A nanobody against the endonuclease YncB

The target is YncB, a thermonuclease-family endonuclease from Weeksellaceae. The site comprises several strands and their adjoining loops, where basic side chains lie among acidic and hydrophobic ones. The binder is a nanobody, with residues numbered sequentially along each chain rather than by an antibody scheme. All structures and outcomes described here are computed predictions that no measurement has verified.

Target sequence: MIKFYSLLLILLSSFCFSQYKVTRVIDGDTIEVLNNKKEKIRIRLAEIDCPEKGQNFSAKATKFTNDAVWNKTVEIEITSVDRYGRSIGKVYYNNKYLSAELVKKGLAIVYRKYSKDMKLIDLENKAKLKKIGIWSDPNFVIPEQFRKLKKKN

Starting binder sequence: EVQLVESGGGLVQAGGSLRLSCAASGRTISTYTMGWFRQAPGKERTFVARILPSGDDIYYADSVKGRFTISRDNAKNTVYLQMNSLKPEDTAIYYCAADNVSSDSDDYDYWGQGTQVTVSS

A model of the two together, with the target as the first chain:
Amino acid sequence: MIKFYSLLLILLSSFCFSQYKVTRVIDGDTIEVLNNKKEKIRIRLAEIDCPEKGQNFSAKATKFTNDAVWNKTVEIEITSVDRYGRSIGKVYYNNKYLSAELVKKGLAIVYRKYSKDMKLIDLENKAKLKKIGIWSDPNFVIPEQFRKLKKKN
Amino acid sequence: EVQLVESGGGLVQAGGSLRLSCAASGRTISTYTMGWFRQAPGKERTFVARILPSGDDIYYADSVKGRFTISRDNAKNTVYLQMNSLKPEDTAIYYCAADNVSSDSDDYDYWGQGTQVTVSS
């Protein structure tokens, strides 16, 4: 009886989404939230990369994320902490996956190194074909390459 | 201003244990997220563990999970890293860092000077 309940508790704890209050939208793929103890956590959105400050569509990506989640309670699955100490999380609001909504609007690219989600890739390809958001700019530089160019000068 | 000083590093054989301490001064760390990072020779500094102010929300890098334990004592203004089952690949300079999450920086705000950990095979 006790061993059965212990096994059941382990299984229930393997998949946990927590609720967080969004207190600040820093940019399109970065938010500040409060946990249930009112502790602040900076969350980097999983699987995507939004335009950097100074790139076209950066303000639109920030506005989208702000309109979607600012001052709301959202569900977050923290999936990792990267080598720089940034908490990486999947953010859900109104039964929508925020990273997917940004990709659908052409306001983020799928970060292929860390995402093999074919649904996200299909959304990105559809946005490319329809020239939505960043895909409407033939001179758009992906954010990773833009960051490298800024470091060189 | 927060000043962080790591101690407890040294030479240890594989399979051994060490406990690192990070003493903070200048300001209480009770509201800061605290982290441990490490840098092996010729490599970039990487994340090891972090602990939120309450001490209850902890995250470990996969490479140390189950072997290392981060803890904090806010009354002593100190953070600890208990390192068990040490491996040669754990050899690095270990840095303590403090993050004021409300800052505009993506990086941790204050860093110690580090303590050397060397694990011999």
């Amino acid at each position: 009886m006790i061993k059965f309940y212990s096994l059941l508790l382990i299984l229930l704890s393997s998949f946990c989404f927590s609720q967080y209050k969004v207190t600040r939208v820093i940019d399109g793929d970065t938010i500040e939230v409060l946990n249930n103890k009112k502790e602040k956590i900076r969350i980097r959105l999983a699987e995507i990369d939004c335009p950097e400050k100074g790139q076209n569509f950066s303000a639109k990506a920030t506005k989208f994320t702000n309109d979607a989640v600012w001052n709301k309670t959202v569900e977050i699955e923290i999936t990792s902490v990267d080598r720089y100490g940034r908490s990486i999380g999947k953010v859900y609001y109104n039964n929508k996956y925020l990273s997917a909504e940004l990709v659908k609007k052409g306001l983020a690219i799928v970060y292929r190194k860390y995402s093999k989600d074919m649904k996200l890739i299909d959304l990105e390809n559809k946005a490319k074909l329809k020239k939505i958001g960043i895909w409407s700019d033939p001179n758009f530089v992906i954010p990773e390459q833009f960051r490298k160019l800024k470091k060189k000068n | 201003e927060v000043q962080l000083v790591e101690s407890g590093g040294g030479l240890v054989q594989a399979g051994g244990s060490l406990r690192l301490s990070c003493a903070a001064s200048g300001r209480t760390i009770s509201t800061y997220t605290m982290g441990w990072f490490r840098q092996a020779p010729g490599k970039e500094r990487t994340f090891v563990a972090r602990i939120l102010p309450s001490g209850d929300d902890i995250y470990y890098a996969d490479s140390v999970k189950g072997r290392f334990t981060i803890s904090r004592d806010n009354a002593k203004n100190t953070v600890y890293l208990q390192m068990n089952s040490l491996k040669p690949e754990d050899t690095a300079i270990y840095y303590c860092a403090a993050d004021n999450v409300s800052s505009d920086s993506d990086d941790y705000d204050y860093w110690g000077q580090g303590t050397q950990v060397t694990v011999s095979s």

At the start, the binder's framework lies against the target's Val81 and Arg83 to Gly85. Its CDR2 loop meets the target's Lys37, Glu39 and Ile41, and its CDR3 loop reaches Arg24 and Lys40 to Arg42. Each design modifies the running best, initially this starting binder.

The first design combines Ser105Leu and Asp106Glu in CDR3. Ser105 has a backbone hydrogen bond with the target's Arg42, while Asp106 only grazes Arg42 and Arg86. The pair is predicted to render the binder less sticky toward the target. Glu106 gains a salt bridge to the target's Arg86 but approaches its negatively charged Asp27, and some framework packing is lost. Repulsion and that lost packing may outweigh the new bridge.

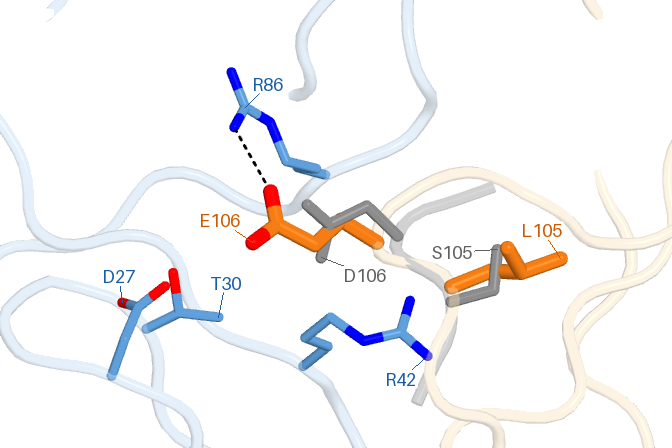
Ser105Leu and Asp106Glu near the target's Asp27, Arg42 and Arg86, with old side chains gray, new ones orange and target residues blue. Throughout, dashed lines are the polar contacts of just the one model drawn; a bond that most other predictions lack is treated as absent in the text.

Ser54Tyr in CDR2 comes with Asp106Ile. Ser54 hydrogen-bonds to the target's Glu39, and Asp106 lies at the edge of the interface. This variant shows greatly reduced predicted binding. No reliable bound arrangement emerges, so the contacts offer no explanation, although a tyrosine may be too bulky for the serine's place.

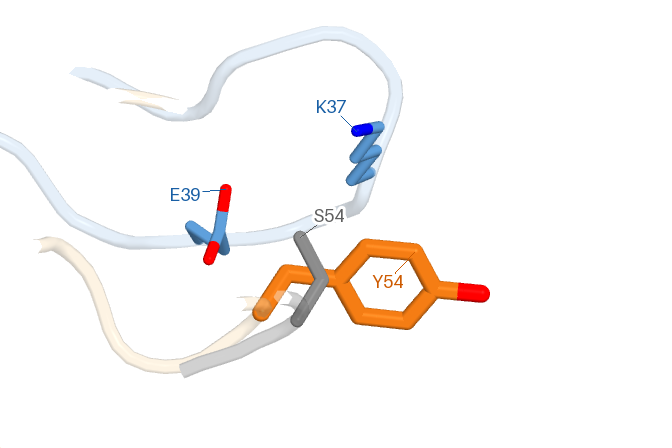
Ser54Tyr with the target's Lys37 and Glu39.

Asp56Ser and Val101Tyr alter a CDR2 residue that forms a salt bridge with the target's Lys37 and a CDR3 residue resting on its Lys40, Ile41 and Arg42. The variant is predicted to bind more tightly than the running best, and both substitutions are kept. Ser56 gives up the bridge, while Tyr101 covers the same stretch as valine. CDR3 gains backbone hydrogen bonds and packing on the target's Ile26, though the binder's Tyr59 and Asp99 lose polar contacts. The larger ring may seat the loop better, but its contribution is not isolated.

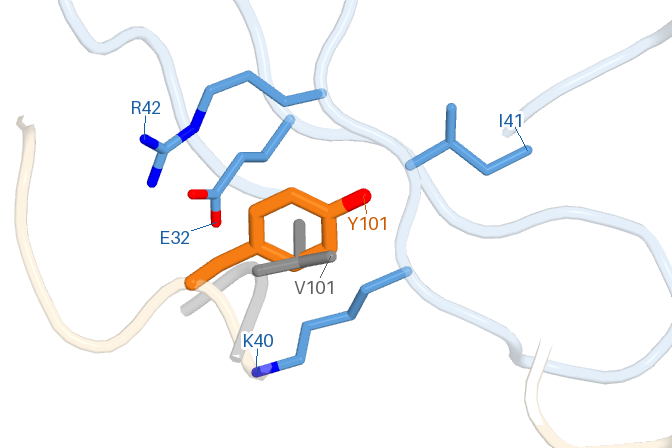
Val101Tyr with the target's Lys40, Ile41 and Arg42.

The next design pairs Ser56Glu with Asn100Asp. Ser56 scarcely reaches the target's Lys37 and Glu39, and Asn100 in CDR3 has a backbone hydrogen bond with its Lys40. With these substitutions, the binder is expected to bind about as avidly as before, and neither is retained. Glu56 restores a salt bridge to Lys37, while Asp100 loses the bond to Lys40. The effects may cancel, or both may be small.

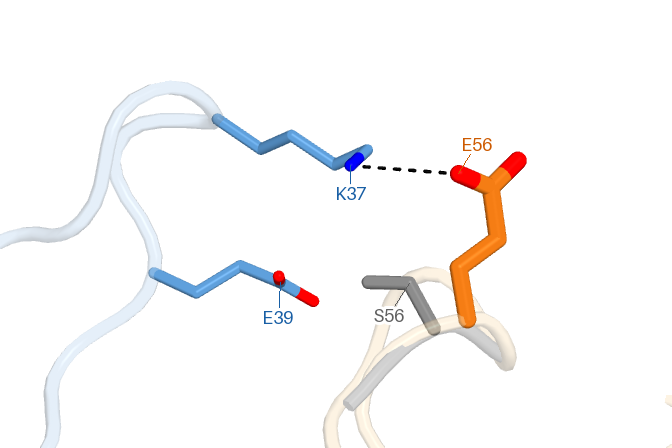
Ser56Glu with the target's Lys37 and Glu39.

Arg50His and Leu52Tyr both fall in CDR2, where Arg50 hydrogen-bonds to the target's Ser87 and Leu52 lies against its Glu39 and Ile41. The computed consequence for complex formation is a loss, and the pair is dropped. His50 rests on the target's Val81, and Tyr52 takes over the bond to Ser87 but leaves Glu39. The binder's Asp57 now approaches that glutamate, so poorer packing and repulsion may both contribute.

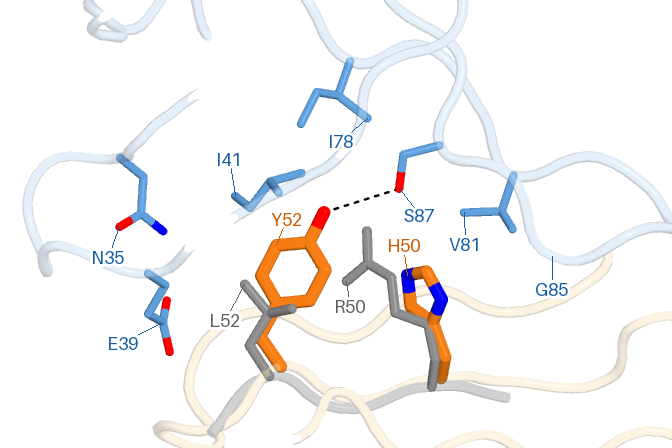
Arg50His and Leu52Tyr with the target's Glu39, Ile41, Val81 and Ser87.

Tyr108Trp enlarges a CDR3 residue that only brushes the target's Gly85. The predicted verdict for binding is a large improvement, and this design becomes the running best. Trp108 makes just light contact with the target's Tyr84 and Gly85, too little to explain the gain. Its broader ring may help to brace CDR3.

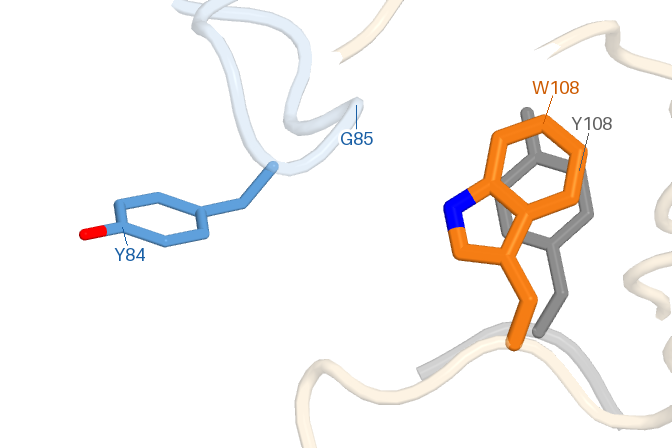
Tyr108Trp with the target's Tyr84 and Gly85.

Arg50Lys is combined with Asp106Ile. In the running best, Arg50 contacts the target's Val81 and Ser87, and Asp106 forms a salt bridge with its Arg86. The pair renders the modelled binder stickier, and both substitutions are carried forward. Lys50 keeps arginine's contacts and adds a hydrogen bond to the backbone of the target's Gly85. Ile106 trades the bridge for packing against Tyr84 and Arg86, whose ring and long aliphatic stem plausibly suit a hydrophobic partner. Either could supply the gain. Its acceptance here also casts suspicion on Tyr54 in the earlier pairing with Ile106.

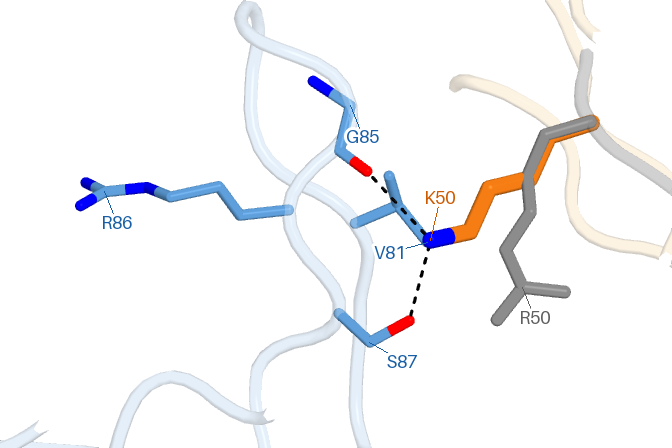
Arg50Lys with the target's Val81, Gly85 and Ser87.

Ser56Asn replaces a serine that now leans on the target's Lys37 and hydrogen-bonds to its Glu39. The variant shows essentially unchanged predicted binding, so serine stays. Asn56 loses the bond to Glu39, while the neighbouring Asp57 gains one to the target's Asn35, perhaps an even exchange.

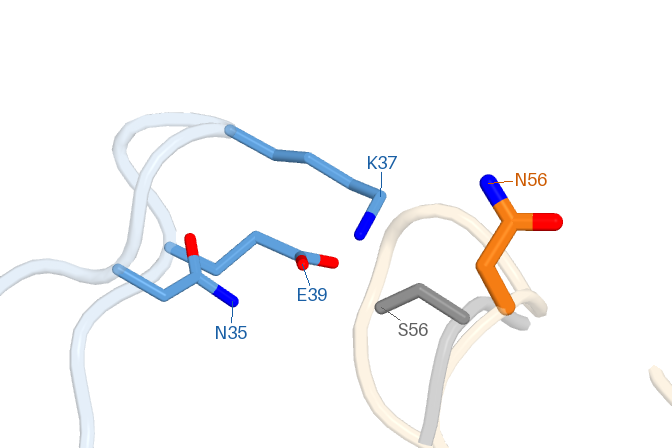
Ser56Asn with the target's Asn35, Lys37 and Glu39.

Tyr101Gly and Trp108Tyr shrink two CDR3 residues. Tyr101 covers the target's Lys40 to Arg42, and in the running best Trp108 hydrogen-bonds to the backbone of its Tyr84. This variant is predicted to bind less tightly and is set aside. Gly101 makes only glancing contact, and Tyr108 lacks the hydrogen bond. Reversing the tryptophan substitution could alone account for the decline, so the cost of the lost packing is uncertain.

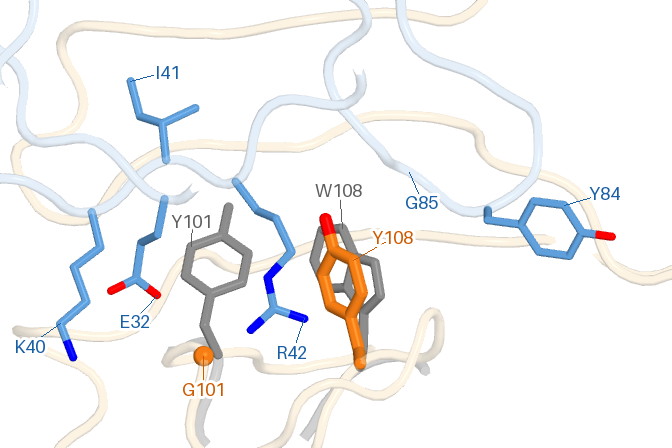
Tyr101Gly and Trp108Tyr with the target's Lys40 to Arg42, Tyr84 and Gly85.

Ser103Gly removes the side chain of a CDR3 residue that has a backbone hydrogen bond with the target's Arg42. With glycine, the binder is expected to bind far less avidly, and serine is retained. The bond disappears, leaving only faint contact with the target's Arg24. Glycine's flexibility probably lets the loop stray from the shape that the bond requires.

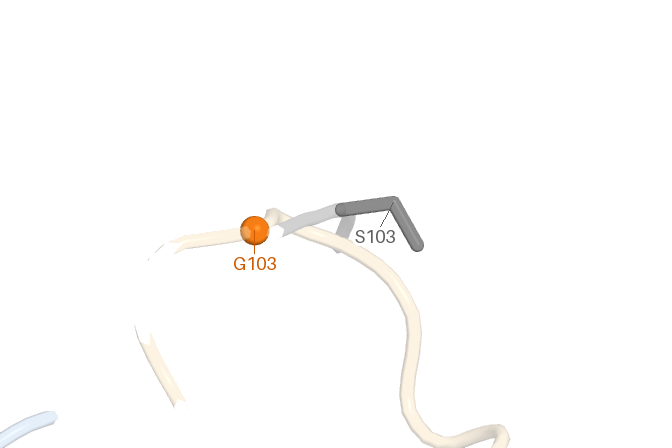
Ser103Gly, with no target residue close enough to be drawn.

Ser56Glu is then made alone, replacing the serine that contacts the target's Lys37 and Glu39. The computed consequence for complex formation is no real difference, and the running best stands. The binder's Glu56 and Asp57 both form salt bridges with Lys37, while the bond to Glu39 is lost. Ion pairs exposed to water often contribute little, which may apply here.

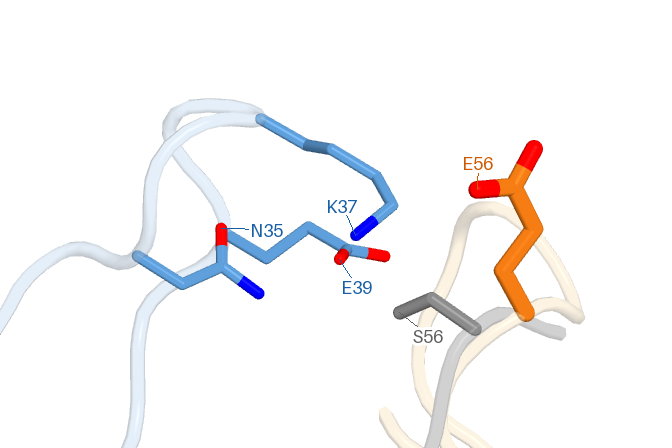
Ser56Glu with the target's Asn35, Lys37 and Glu39.

Tyr101Phe and Ser105Asp change the ring lying over the target's Lys40 to Arg42 and a serine that now hardly reaches Arg42. The predicted verdict for binding is no appreciable change, and neither is adopted. Phe101 preserves the packing and adds a backbone hydrogen bond with Arg42, while Asp105 remains peripheral. The tyrosine hydroxyl appears dispensable.

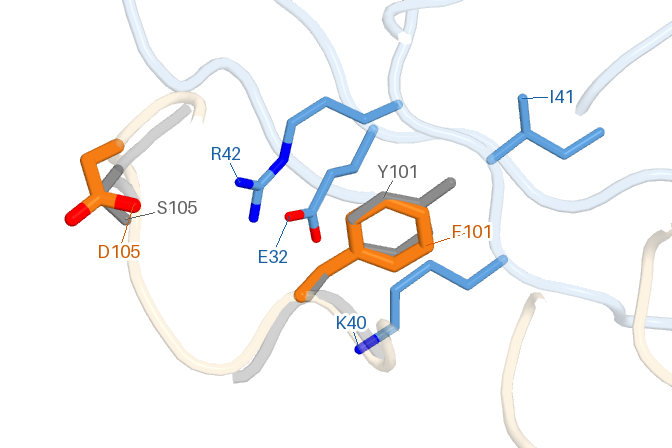
Tyr101Phe and Ser105Asp with the target's Lys40, Ile41 and Arg42.

Ser56Lys and Ser103Glu put charges in place of the serines that hydrogen-bond to the target's Glu39 and Arg42, respectively. Together they leave the modelled binder about as sticky as before, and both serines stay. Lys56 still rests against the target's Lys37, which pairs with the binder's Asp57. Glu103 keeps the backbone bond that glycine loses, suggesting that backbone shape matters more here than the serine hydroxyl.

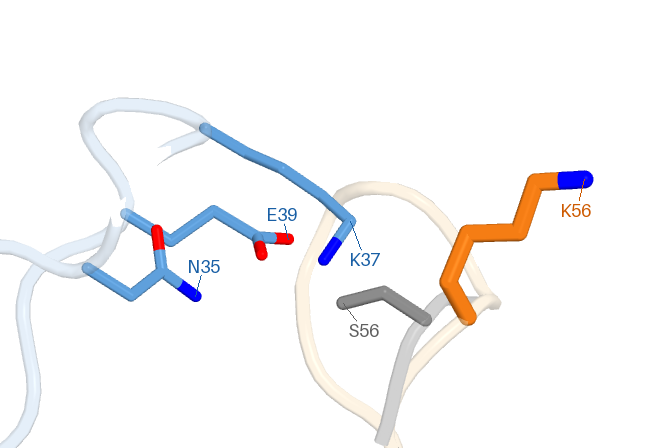
Ser56Lys with the target's Asn35, Lys37 and Glu39.

Tyr59Trp is paired with Tyr101Leu. Tyr59 in CDR2 lies on the target's Ile78 and Val81, and Tyr101 on its Lys40 to Arg42. The variant shows much the same predicted binding and is not taken forward. Both replacements cover the same target residues, so hydrophobic bulk seems sufficient, with no ring needed at 101.

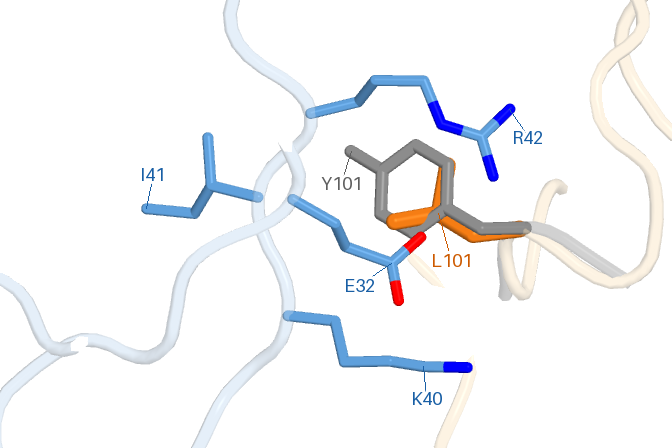
Tyr101Leu with the target's Lys40, Ile41 and Arg42.

Asp104Asn neutralises a CDR3 residue that forms a salt bridge with the target's Arg24 and rests on its Ile26. The variant is predicted to bind about as tightly as the running best, which is retained. Asn104 keeps the packing and hydrogen-bonds to Arg24, apparently an adequate replacement for the bridge.

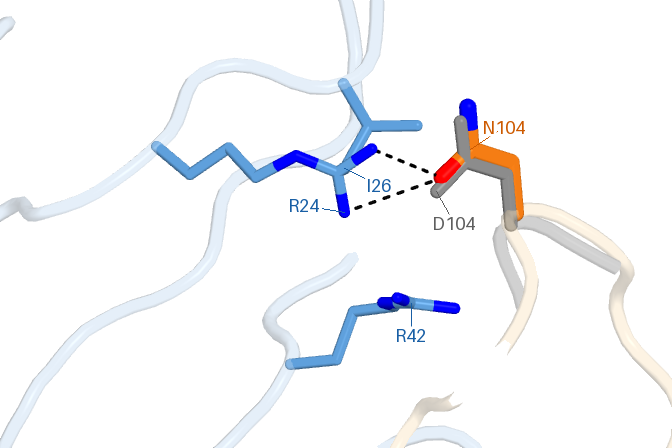
Asp104Asn with the target's Arg24, Ile26 and Arg42.

The best design overall carries Arg50Lys, Asp56Ser, Val101Tyr, Asp106Ile and Tyr108Trp. It is predicted to bind far better than the starting binder, with a confidently modelled interface.

Final binder sequence: EVQLVESGGGLVQAGGSLRLSCAASGRTISTYTMGWFRQAPGKERTFVAKILPSGSDIYYADSVKGRFTISRDNAKNTVYLQMNSLKPEDTAIYYCAADNYSSDSIDWDYWGQGTQVTVSS

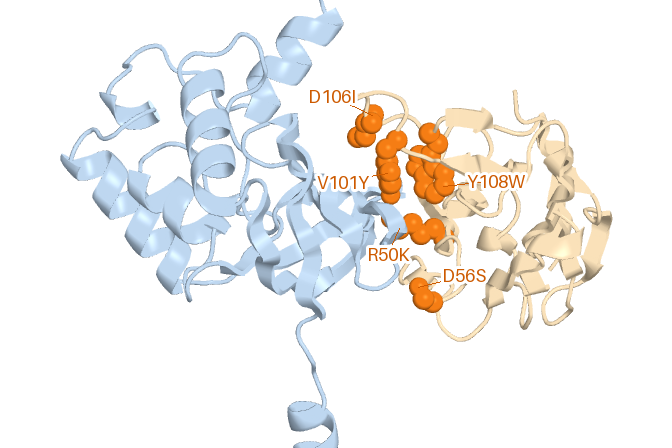
The whole final complex, with the target pale blue, the binder pale orange and side chains that differ from the start as orange spheres.

The predictions favor a binder that packs closely around the target's Val81 to Ser87. Tryptophan at binder position 108 is the clearest gain, with Lys50 and Ile106 favored as a pair. The framework's Phe37, Glu44 and Phe47 also engage this region, though their importance is untested. Position 101 suits a sizeable, largely hydrophobic side chain over the target's Lys40 to Arg42, and position 59 accepts either tyrosine or tryptophan against its Ile78 and Val81. Leu52 and Ser54 are best kept beside the target's Glu39.

Charge pairing appears less important: binder position 104 accepts aspartate or asparagine, and position 56 tolerates polar residues of either charge or none. The predictions argue most clearly against glycine at 103 and a return to tyrosine at 108. More tentatively, they disfavor bulk at 54, His50 with Tyr52, and acidic side chains brought close to the target's Asp27 or Glu39.